# A minibinder against a BglG family antiterminator

The target is a BglG family transcription antiterminator from Clostridioides difficile.

Target sequence: MDTKIIEYVEEILEVINNQYTFDLRNDSVLFDDLVLHFKSILNSKSYNLNKVNPLINTIKSNYPLAFEITLNAIEKVFKNSIYSLTEDEIGYVSLHIGAGIERFFQNNIKCKNVVLVCGSGYGSSRLLEVQLNKVFHDKINILQCLSFNQFLASELSDVDIIISTIPLNHDSIPIVLVDLKLLKKDIENISKSITNNSHIYNNLLDNFFDKNLFIVNLK

Starting binder sequence: SVREEVERVYEEAMDLVIKLPLGHFQQQFQHIDYFINGADNAKNEEELEIALHNLKIVLRIIKRLLS

In silico complex, binder last:
């Protein structure tokens, strides 16, 4: 039982890596949770019982990609198995997979180190910082906010991007010039600098900018 | 080409994702962004086709959430 469960978990994580590019195989929290959960599911099936999941519709609504990935991986791995998992049981497994995917994003999507240079007063630079953090949640780490004179005097190490409200030059660090109000064009330009984006993002972000800006102001 | 199809699927996904409630938007936008970066960094056609497949999955999810 335990050896077979470990084999199922390893195969599931291999399918997820190969087909969906989430390498979860070294997430020991996920591995241990899945082994324990599969022990519970398969033990219930030895008594001809299926686990009931009153949250199945909530899971499918809140974690639709994780659910679809889990469903497909389980179907492939259990294709020739004596066991058959129900949708309710797959829903429980998908919560663990979803949590693993969230940890994957935290650990494997590199956050960009940013210095903000603002020619305006302290209050305006703080508002811009708050707005940048809301829009680029977990994609940027604002190391410091500098005045022009502080920028000229500073040696910037481990900085990926300079975001500035005033025109600047730097020999090696890309500079994104932005309006203090953080216009839609500014968000597009920052996003390009973070991700090395192609031009295909520009037209689609018009609608996102308007919606996202309202959300930032309301919350 | 596969790259042209990636661009079409990405554009359709972005057109629709903005119609989602904030929580769904943030989650699906993160997935779109991850897979489009996978396509941009693809070293061969196999990696590009994997990215395309996954963008199509996210697009289908977005359409389901909007229905």
């Amino acid at each position: 039982m335990d050896t077979k469960i470990i084999e199922y978990v390893e195969e599931i994580l291999e399918v997820i890596n190969n087909q969906y590019t989430f390498d979860l195989r070294n997430d020991s929290v996920l591995f241990d949770d899945l082994v324990l959960h599969f022990k519970s599911i398969l033990n219930s099936k030895s008594y001809n019982l299926n686990k009931v999941n009153p949250l199945i519709n909530t899971i499918k609504s809140n974690y639709p990609l994780a659910f679809e990935i889990t469903l497909n991986a389980i179907e492939k791995v259990f294709k020739n198995s004596i066991y058959s998992l129900t949708e309710d049981e797959i829903g429980y497994v998908s919560l663990h997979i979803g949590a693993g995917i969230e940890r994957f994003f935290q650990n494997n999507i590199k956050c960009k180190n940013v210095v903000l240079v603002c020619g305006s007063g302290y209050g305006s630079s703080r508002l811009l910082e708050v707005q940048l953090n809301k829009v680029f949640h977990d994609k940027i780490n604002i190391l410091q906010c500098l005045s022009f004179n502080q920028f000229l005097a500073s040696e910037l190490s481990d900085v990926d991007i300079i975001i500035s409200t005033i025109p600047l030059n730097h020999d090696s660090i890309p500079i994104v010039l932005v309006d203090l109000k953080l216009l839609k064009k500014d968000i597009e330009n920052i996003s390009k600098s973070i991700t090395n984006n192609s031009h295909i993002y520009n037209n689609l972000l018009d609608n996102f900018f308007d919606k996202n800006l309202f959300i930032v102001n309301l919350k | 080409s596969v790259r042209e199809e990636v661009e079409r699927v990405y554009e359709e996904a972005m057109d629709l994702v903005i119609k989602l409630p904030l929580g769904h938007f943030q989650q699906q936008f993160q997935h779109i962004d991850y897979f489009i970066n996978g396509a941009d960094n693809a070293k061969n056609e196999e990696e590009l086709e994997i990215a395309l497949h996954n963008l199509k999955i996210v697009l289908r999810i977005i359409k389901r959430l909007l229905s």

All structures here are predicted, and every binding outcome is computed from their interfaces rather than measured.

## Hydrophobic contacts on binder helices 2 and 3

For I61H, the predicted binding is greatly weakened relative to the starting design, which serves as the baseline. Binder I61, on helix 3, rests against target P64 and L65, a nonpolar surface well suited to isoleucine. With histidine there, the binder has no reliable placement on the target, so its new contacts cannot be read. A polar ring plausibly gives up water here without finding a hydrogen-bond partner. I61 stays.

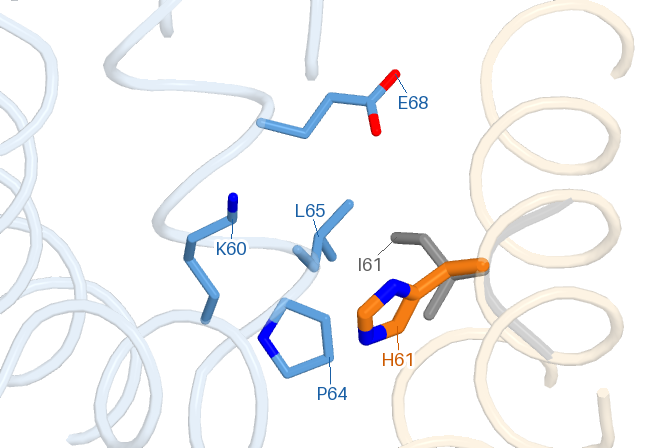
I61H is laid onto the baseline pose, with the old side chain in gray, the new one in orange and target K60, P64, L65 and E68 in blue. Throughout, dashed lines are the polar contacts of just the one model drawn; the discussion ignores those that don't recur across predictions.

Against the baseline, F35E sharply lowers the predicted affinity. Binder F35, on helix 2, packs against target F22, one aromatic ring on another. The mutant yields no trustworthy pose. The likely cost is twofold: glutamate removes the ring and puts a charge beside a hydrophobic side chain. The mutation is dropped.

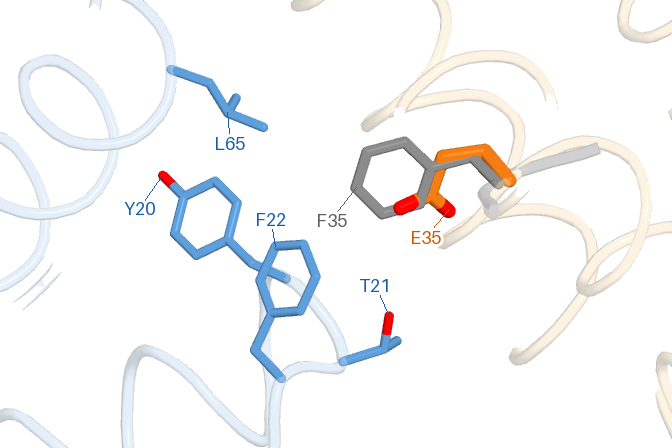
F35E is overlaid on the baseline pose beside target Y20, T21, F22 and L65.

F35M+I61W is flagged as probably far looser than the baseline in the prediction. It alters both the binder's contact with target F22 and its contact with target P64 and L65, and no dependable pose remains. Both replacements are hydrophobic, so nonpolar character alone seems insufficient. Methionine lacks a flat ring and tryptophan is much bulkier than isoleucine, but either could be responsible. Neither is kept.

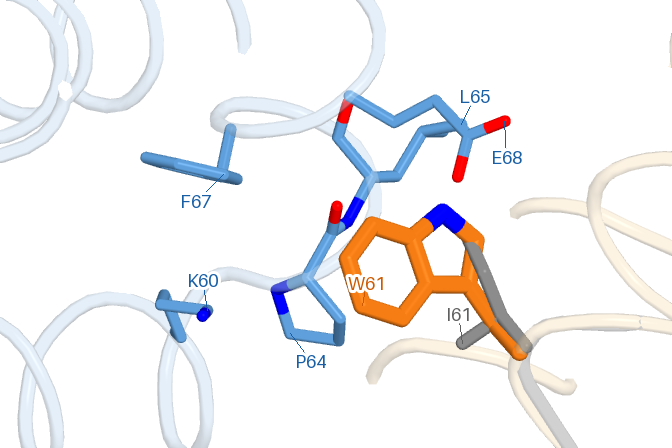
I61W is laid onto the baseline pose near target K60, P64, L65, F67 and E68.

Predicted affinity following Q30Y+F35V turns out much lower. In the baseline, binder Q30 lies against target F105, while F35, further along helix 2, meets target F22. The mutant cannot be placed with confidence. Valine may be too short to replace the ring, and tyrosine may crowd the glutamine's site, though the pair does not separate these effects. Both are discarded.

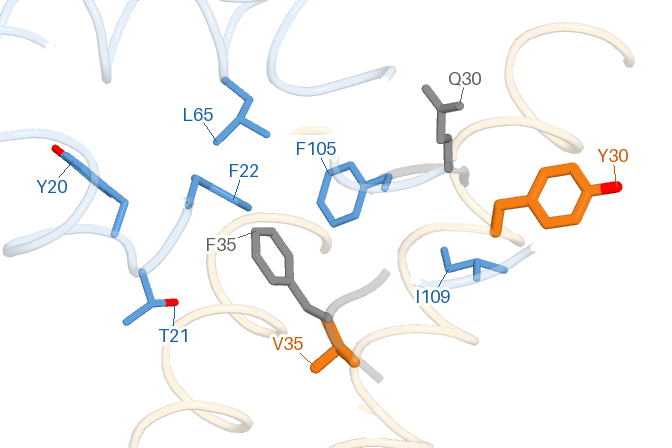
Q30Y+F35V is shown with target Y20, T21, F22, L65, F105 and I109.

Relative to the baseline, P21K+F35W is predicted to strongly disfavor complex formation. Binder P21 sits in a loop with no lasting target contact, whereas F35 touches target F22, and the mutant has no clear bound arrangement. Tryptophan keeps an aromatic face but may be too large. Losing proline could also loosen the loop, so position 35 cannot take the blame alone. The baseline stands.

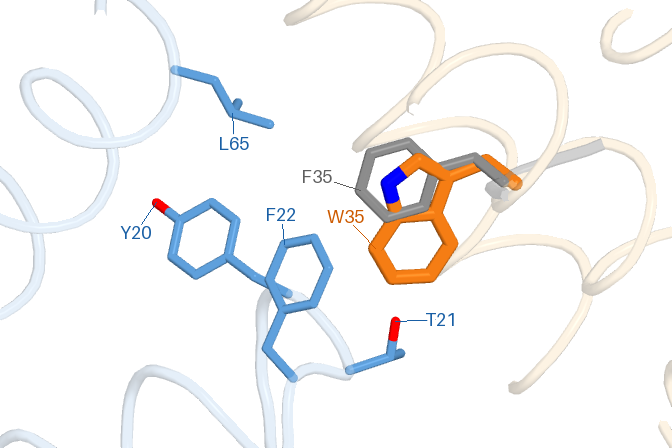
F35W is overlaid on the baseline pose next to target Y20, T21, F22 and L65.

## Binder helix 2 opposite target F105

For Q30P, the computed binding is much weaker than the baseline's. The binder glutamine that leans on target F105 is gone, and no reliable pose emerges. Proline lacks the backbone NH needed for helical hydrogen bonding, so it may distort helix 2 and disturb neighboring contacts too. Q30 is retained.

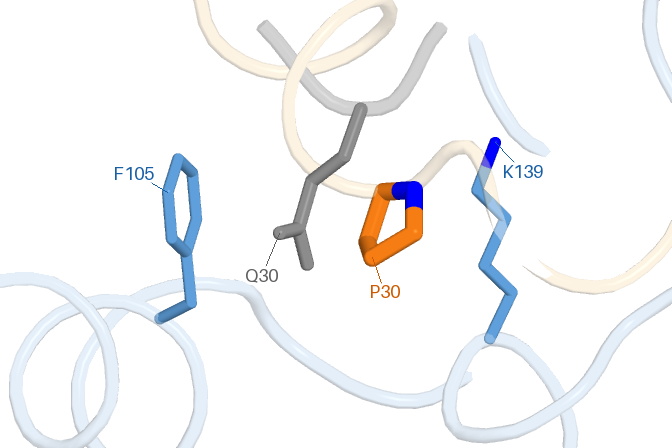
Q30P is laid onto the baseline pose with target F105 and K139.

Compared with the baseline, Y34L greatly lowers the expected affinity. Binder Y34 nestles among target F22, F104, F105 and I109 and hydrogen-bonds to the backbone of target T21. Tyrosine suits such a site because it offers both a broad ring and a polar tip. Leucine has neither, which may explain why the mutant finds no convincing pose. It is set aside.

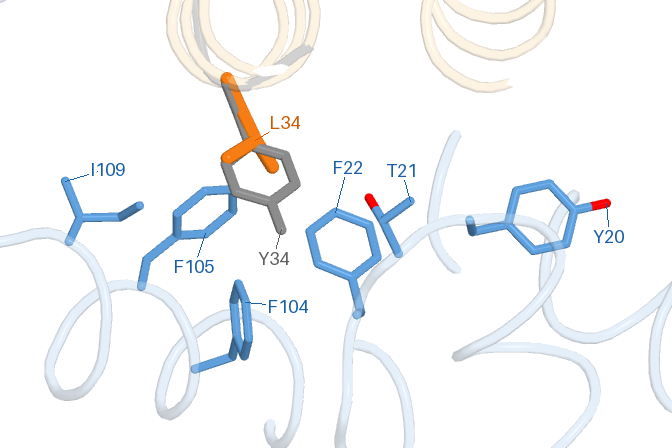
Y34L is overlaid on the baseline pose among target T21, F22, F104, F105 and I109.

The prediction flags L22M+Y34A as probably far looser than the baseline. Binder L22, early in helix 2, has no consistent target contact at this stage, and alanine at 34 removes the ring and hydroxyl just described. Again the pose is unresolved. Given Y34L, losing the tyrosine is the likelier cause, although L22M is not tested alone. Neither carries forward.

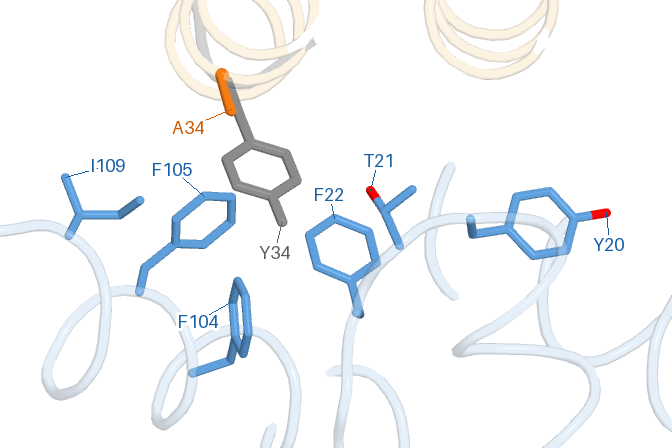
Y34A is laid onto the baseline pose among target T21, F22, F104, F105 and I109.

Modelled affinity following H31Y turns out higher. Binder H31 packs against target L65 and F105, and tyrosine keeps those partners while also reaching target F22. Its larger ring plausibly fills this hydrophobic patch better. The pose also shifts: binder Y10 meets target E188, binder D15 forms a salt bridge with target K184, and binder F25 settles against target V135. Some of the gain may therefore arise away from the mutation. H31Y joins the baseline.

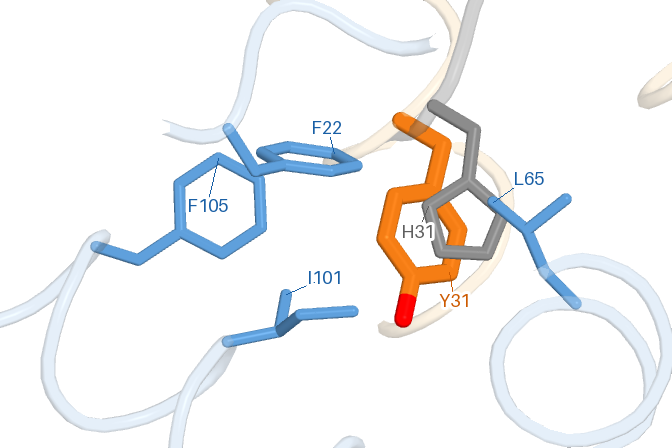
H31Y is shown with target F22, L65, I101 and F105.

## Along binder helix 1

Relative to this baseline, E7D+E11R is predicted to strongly favor complex formation. Binder E11 only grazes target K184, and E7, D7 and R11 hold no persistent target contact, so direct contacts do not explain the gain. Elsewhere, binder Y10 gains a hydrogen bond to target T195, and binder M14 packs against target S191 and K192. Meanwhile, binder Y10, D15 and F29 lose their respective contacts with target E188, K184 and I187. The altered charge may help helix 1 seat differently, but neither mutation can be credited alone. Both enter the baseline.

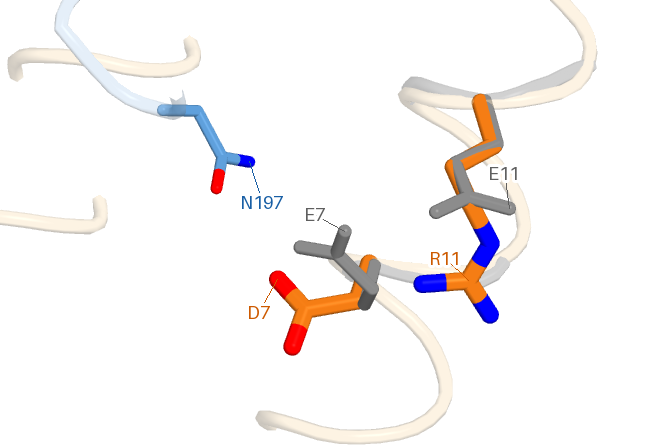
E7D+E11R is shown with target N197, with the old binder laid onto the new pose.

For D15Q+L65A, the predicted binding is greatly weakened. Binder D15 makes a salt bridge with target K192 while lying near the like charge of target E188; glutamine merely brushes E188. On helix 3, the binder's own L65 lightly touches target S61 and P64, and alanine loses that contact. The salt bridge may be worth more than relief from repulsion, or the leucine may support the binder's fold. The causes remain entangled, and both mutations are dropped.

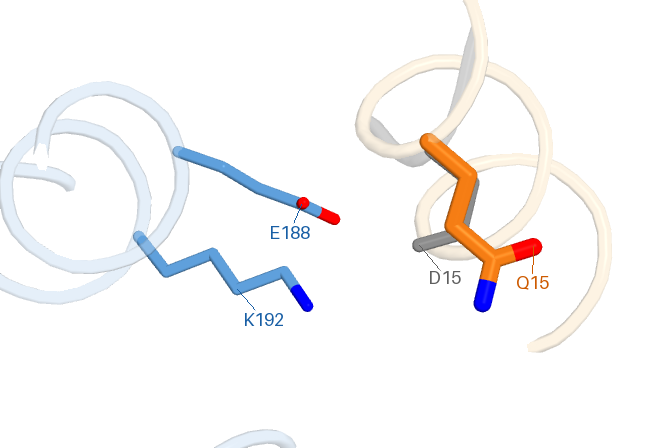
D15Q is shown beside target E188 and K192.

Against the baseline, I18F raises the predicted affinity. Binder I18 lies against target K184 and E188, whereas phenylalanine rests on target E188 and S191. Polar residues have carbon segments too, and a flat ring may cover these better than a branched chain does. Binder D15 also ceases to sit close to the negative charge of target E188, which could contribute. I18F is carried forward.

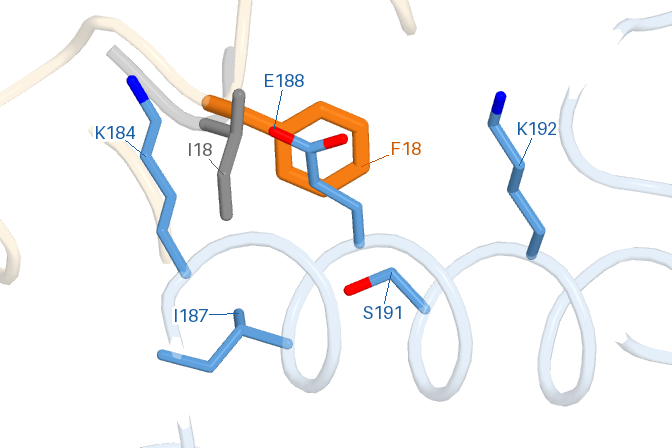
I18F is shown among target K184, I187, E188, S191 and K192.

D7L is flagged as probably indistinguishable from the baseline in computed binding. Binder D7 has no stable partner on the target, while leucine reaches target Y201, and binder D40 gains a contact with target I200. These additions may be too exposed to contribute much: a new contact need not bring a predicted gain. D7 stays.

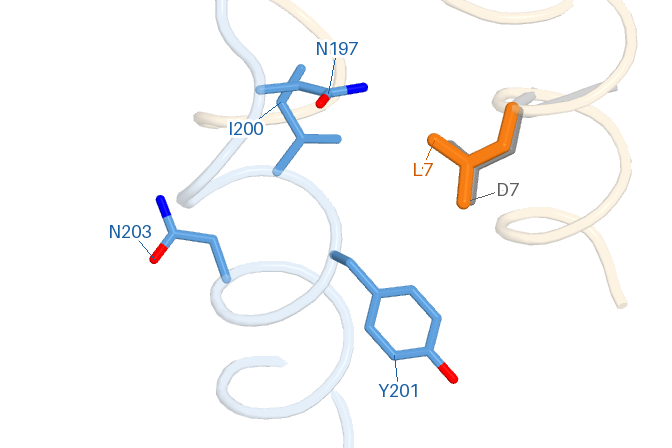
D7L is shown with target N197, I200, Y201 and N203.

## Binder positions facing target F22, E68 and E188

Predicted affinity following F35L+R60Y turns out far lower. Binder F35 packs against target F22, but leucine only skims target L65. On helix 3, binder R60 gives up its salt bridge with target E68. The new tyrosine hydrogen-bonds to target T21, including its backbone, and packs against target T21, F22, F104, F105 and I109.

That looks attractive until you recognize the site that binder Y34 normally fills. The binder has adopted a different pose, so these contacts seem to replace an existing arrangement instead of adding to it. Either mutation could drive the change, and neither is kept.

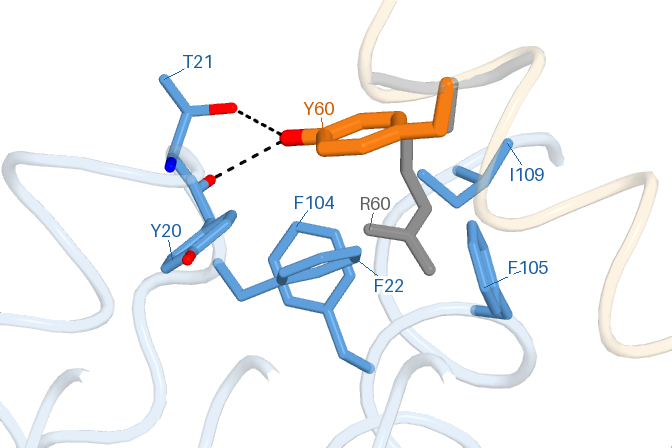
R60Y is shown among target T21, F22, F104, F105 and I109, with the old binder laid onto the new pose.

Relative to the baseline, F18W is expected to disfavor complex formation. Binder F18 rests on target E188 and S191, while tryptophan meets target K184, I187 and F214 in a shifted pose. Binder F29 gains packing with target I187, and binder D33 a hydrogen bond to target S191. However, binder Y10 loses both its hydrogen bond and its packing with target T195, and binder M14 leaves target S191. The larger ring appears to be accommodated at the expense of the rest of helix 1. F18 stays.

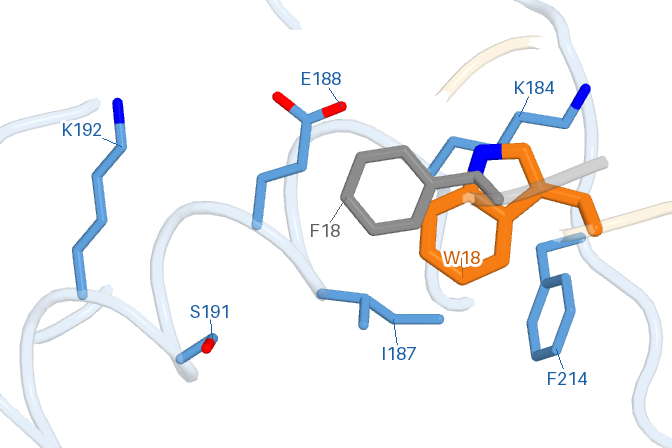
F18W is shown with target K184, I187, E188, S191, K192 and F214.

## The whole interface

The best design overall carries E7D+E11R+I18F+H31Y. It is predicted to bind far better than the starting design, and its interface is modelled with confidence.

Final binder sequence: SVREEVDRVYREAMDLVFKLPLGHFQQQFQYIDYFINGADNAKNEEELEIALHNLKIVLRIIKRLLS

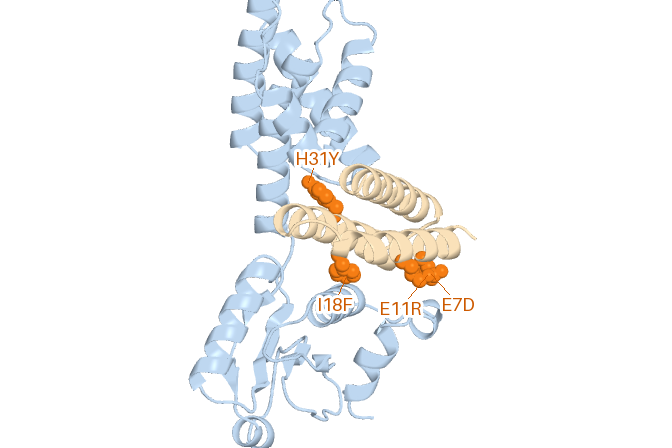
The final complex shows the target in pale blue and the binder in pale orange, with the side chains of E7D+E11R+I18F+H31Y as orange spheres.

The predictions favor an aromatic cluster on binder helix 2, facing the hydrophobic patch around target F22 and F105. Tyrosine does better than histidine at 31, and at 34 it supplies both packing and hydrogen bonding to target T21. Phenylalanine is the safest choice at 35, where every mutant fares much worse, although only F35E is tested alone. Around this cluster, the favored design keeps binder Q30 against target F105, binder I61 against target P64 and L65, and salt bridges from binder D33 and R60 to target K139 and E68, respectively.

On helix 1, the predictions favor binder Y10 and M14 seated near target T195, phenylalanine over isoleucine or tryptophan at 18, and D7 with R11 as a pair. They argue against proline within helix 2, a negative charge at 35, histidine at 61 and smaller side chains at 34, and against new contacts that come at the cost of established ones.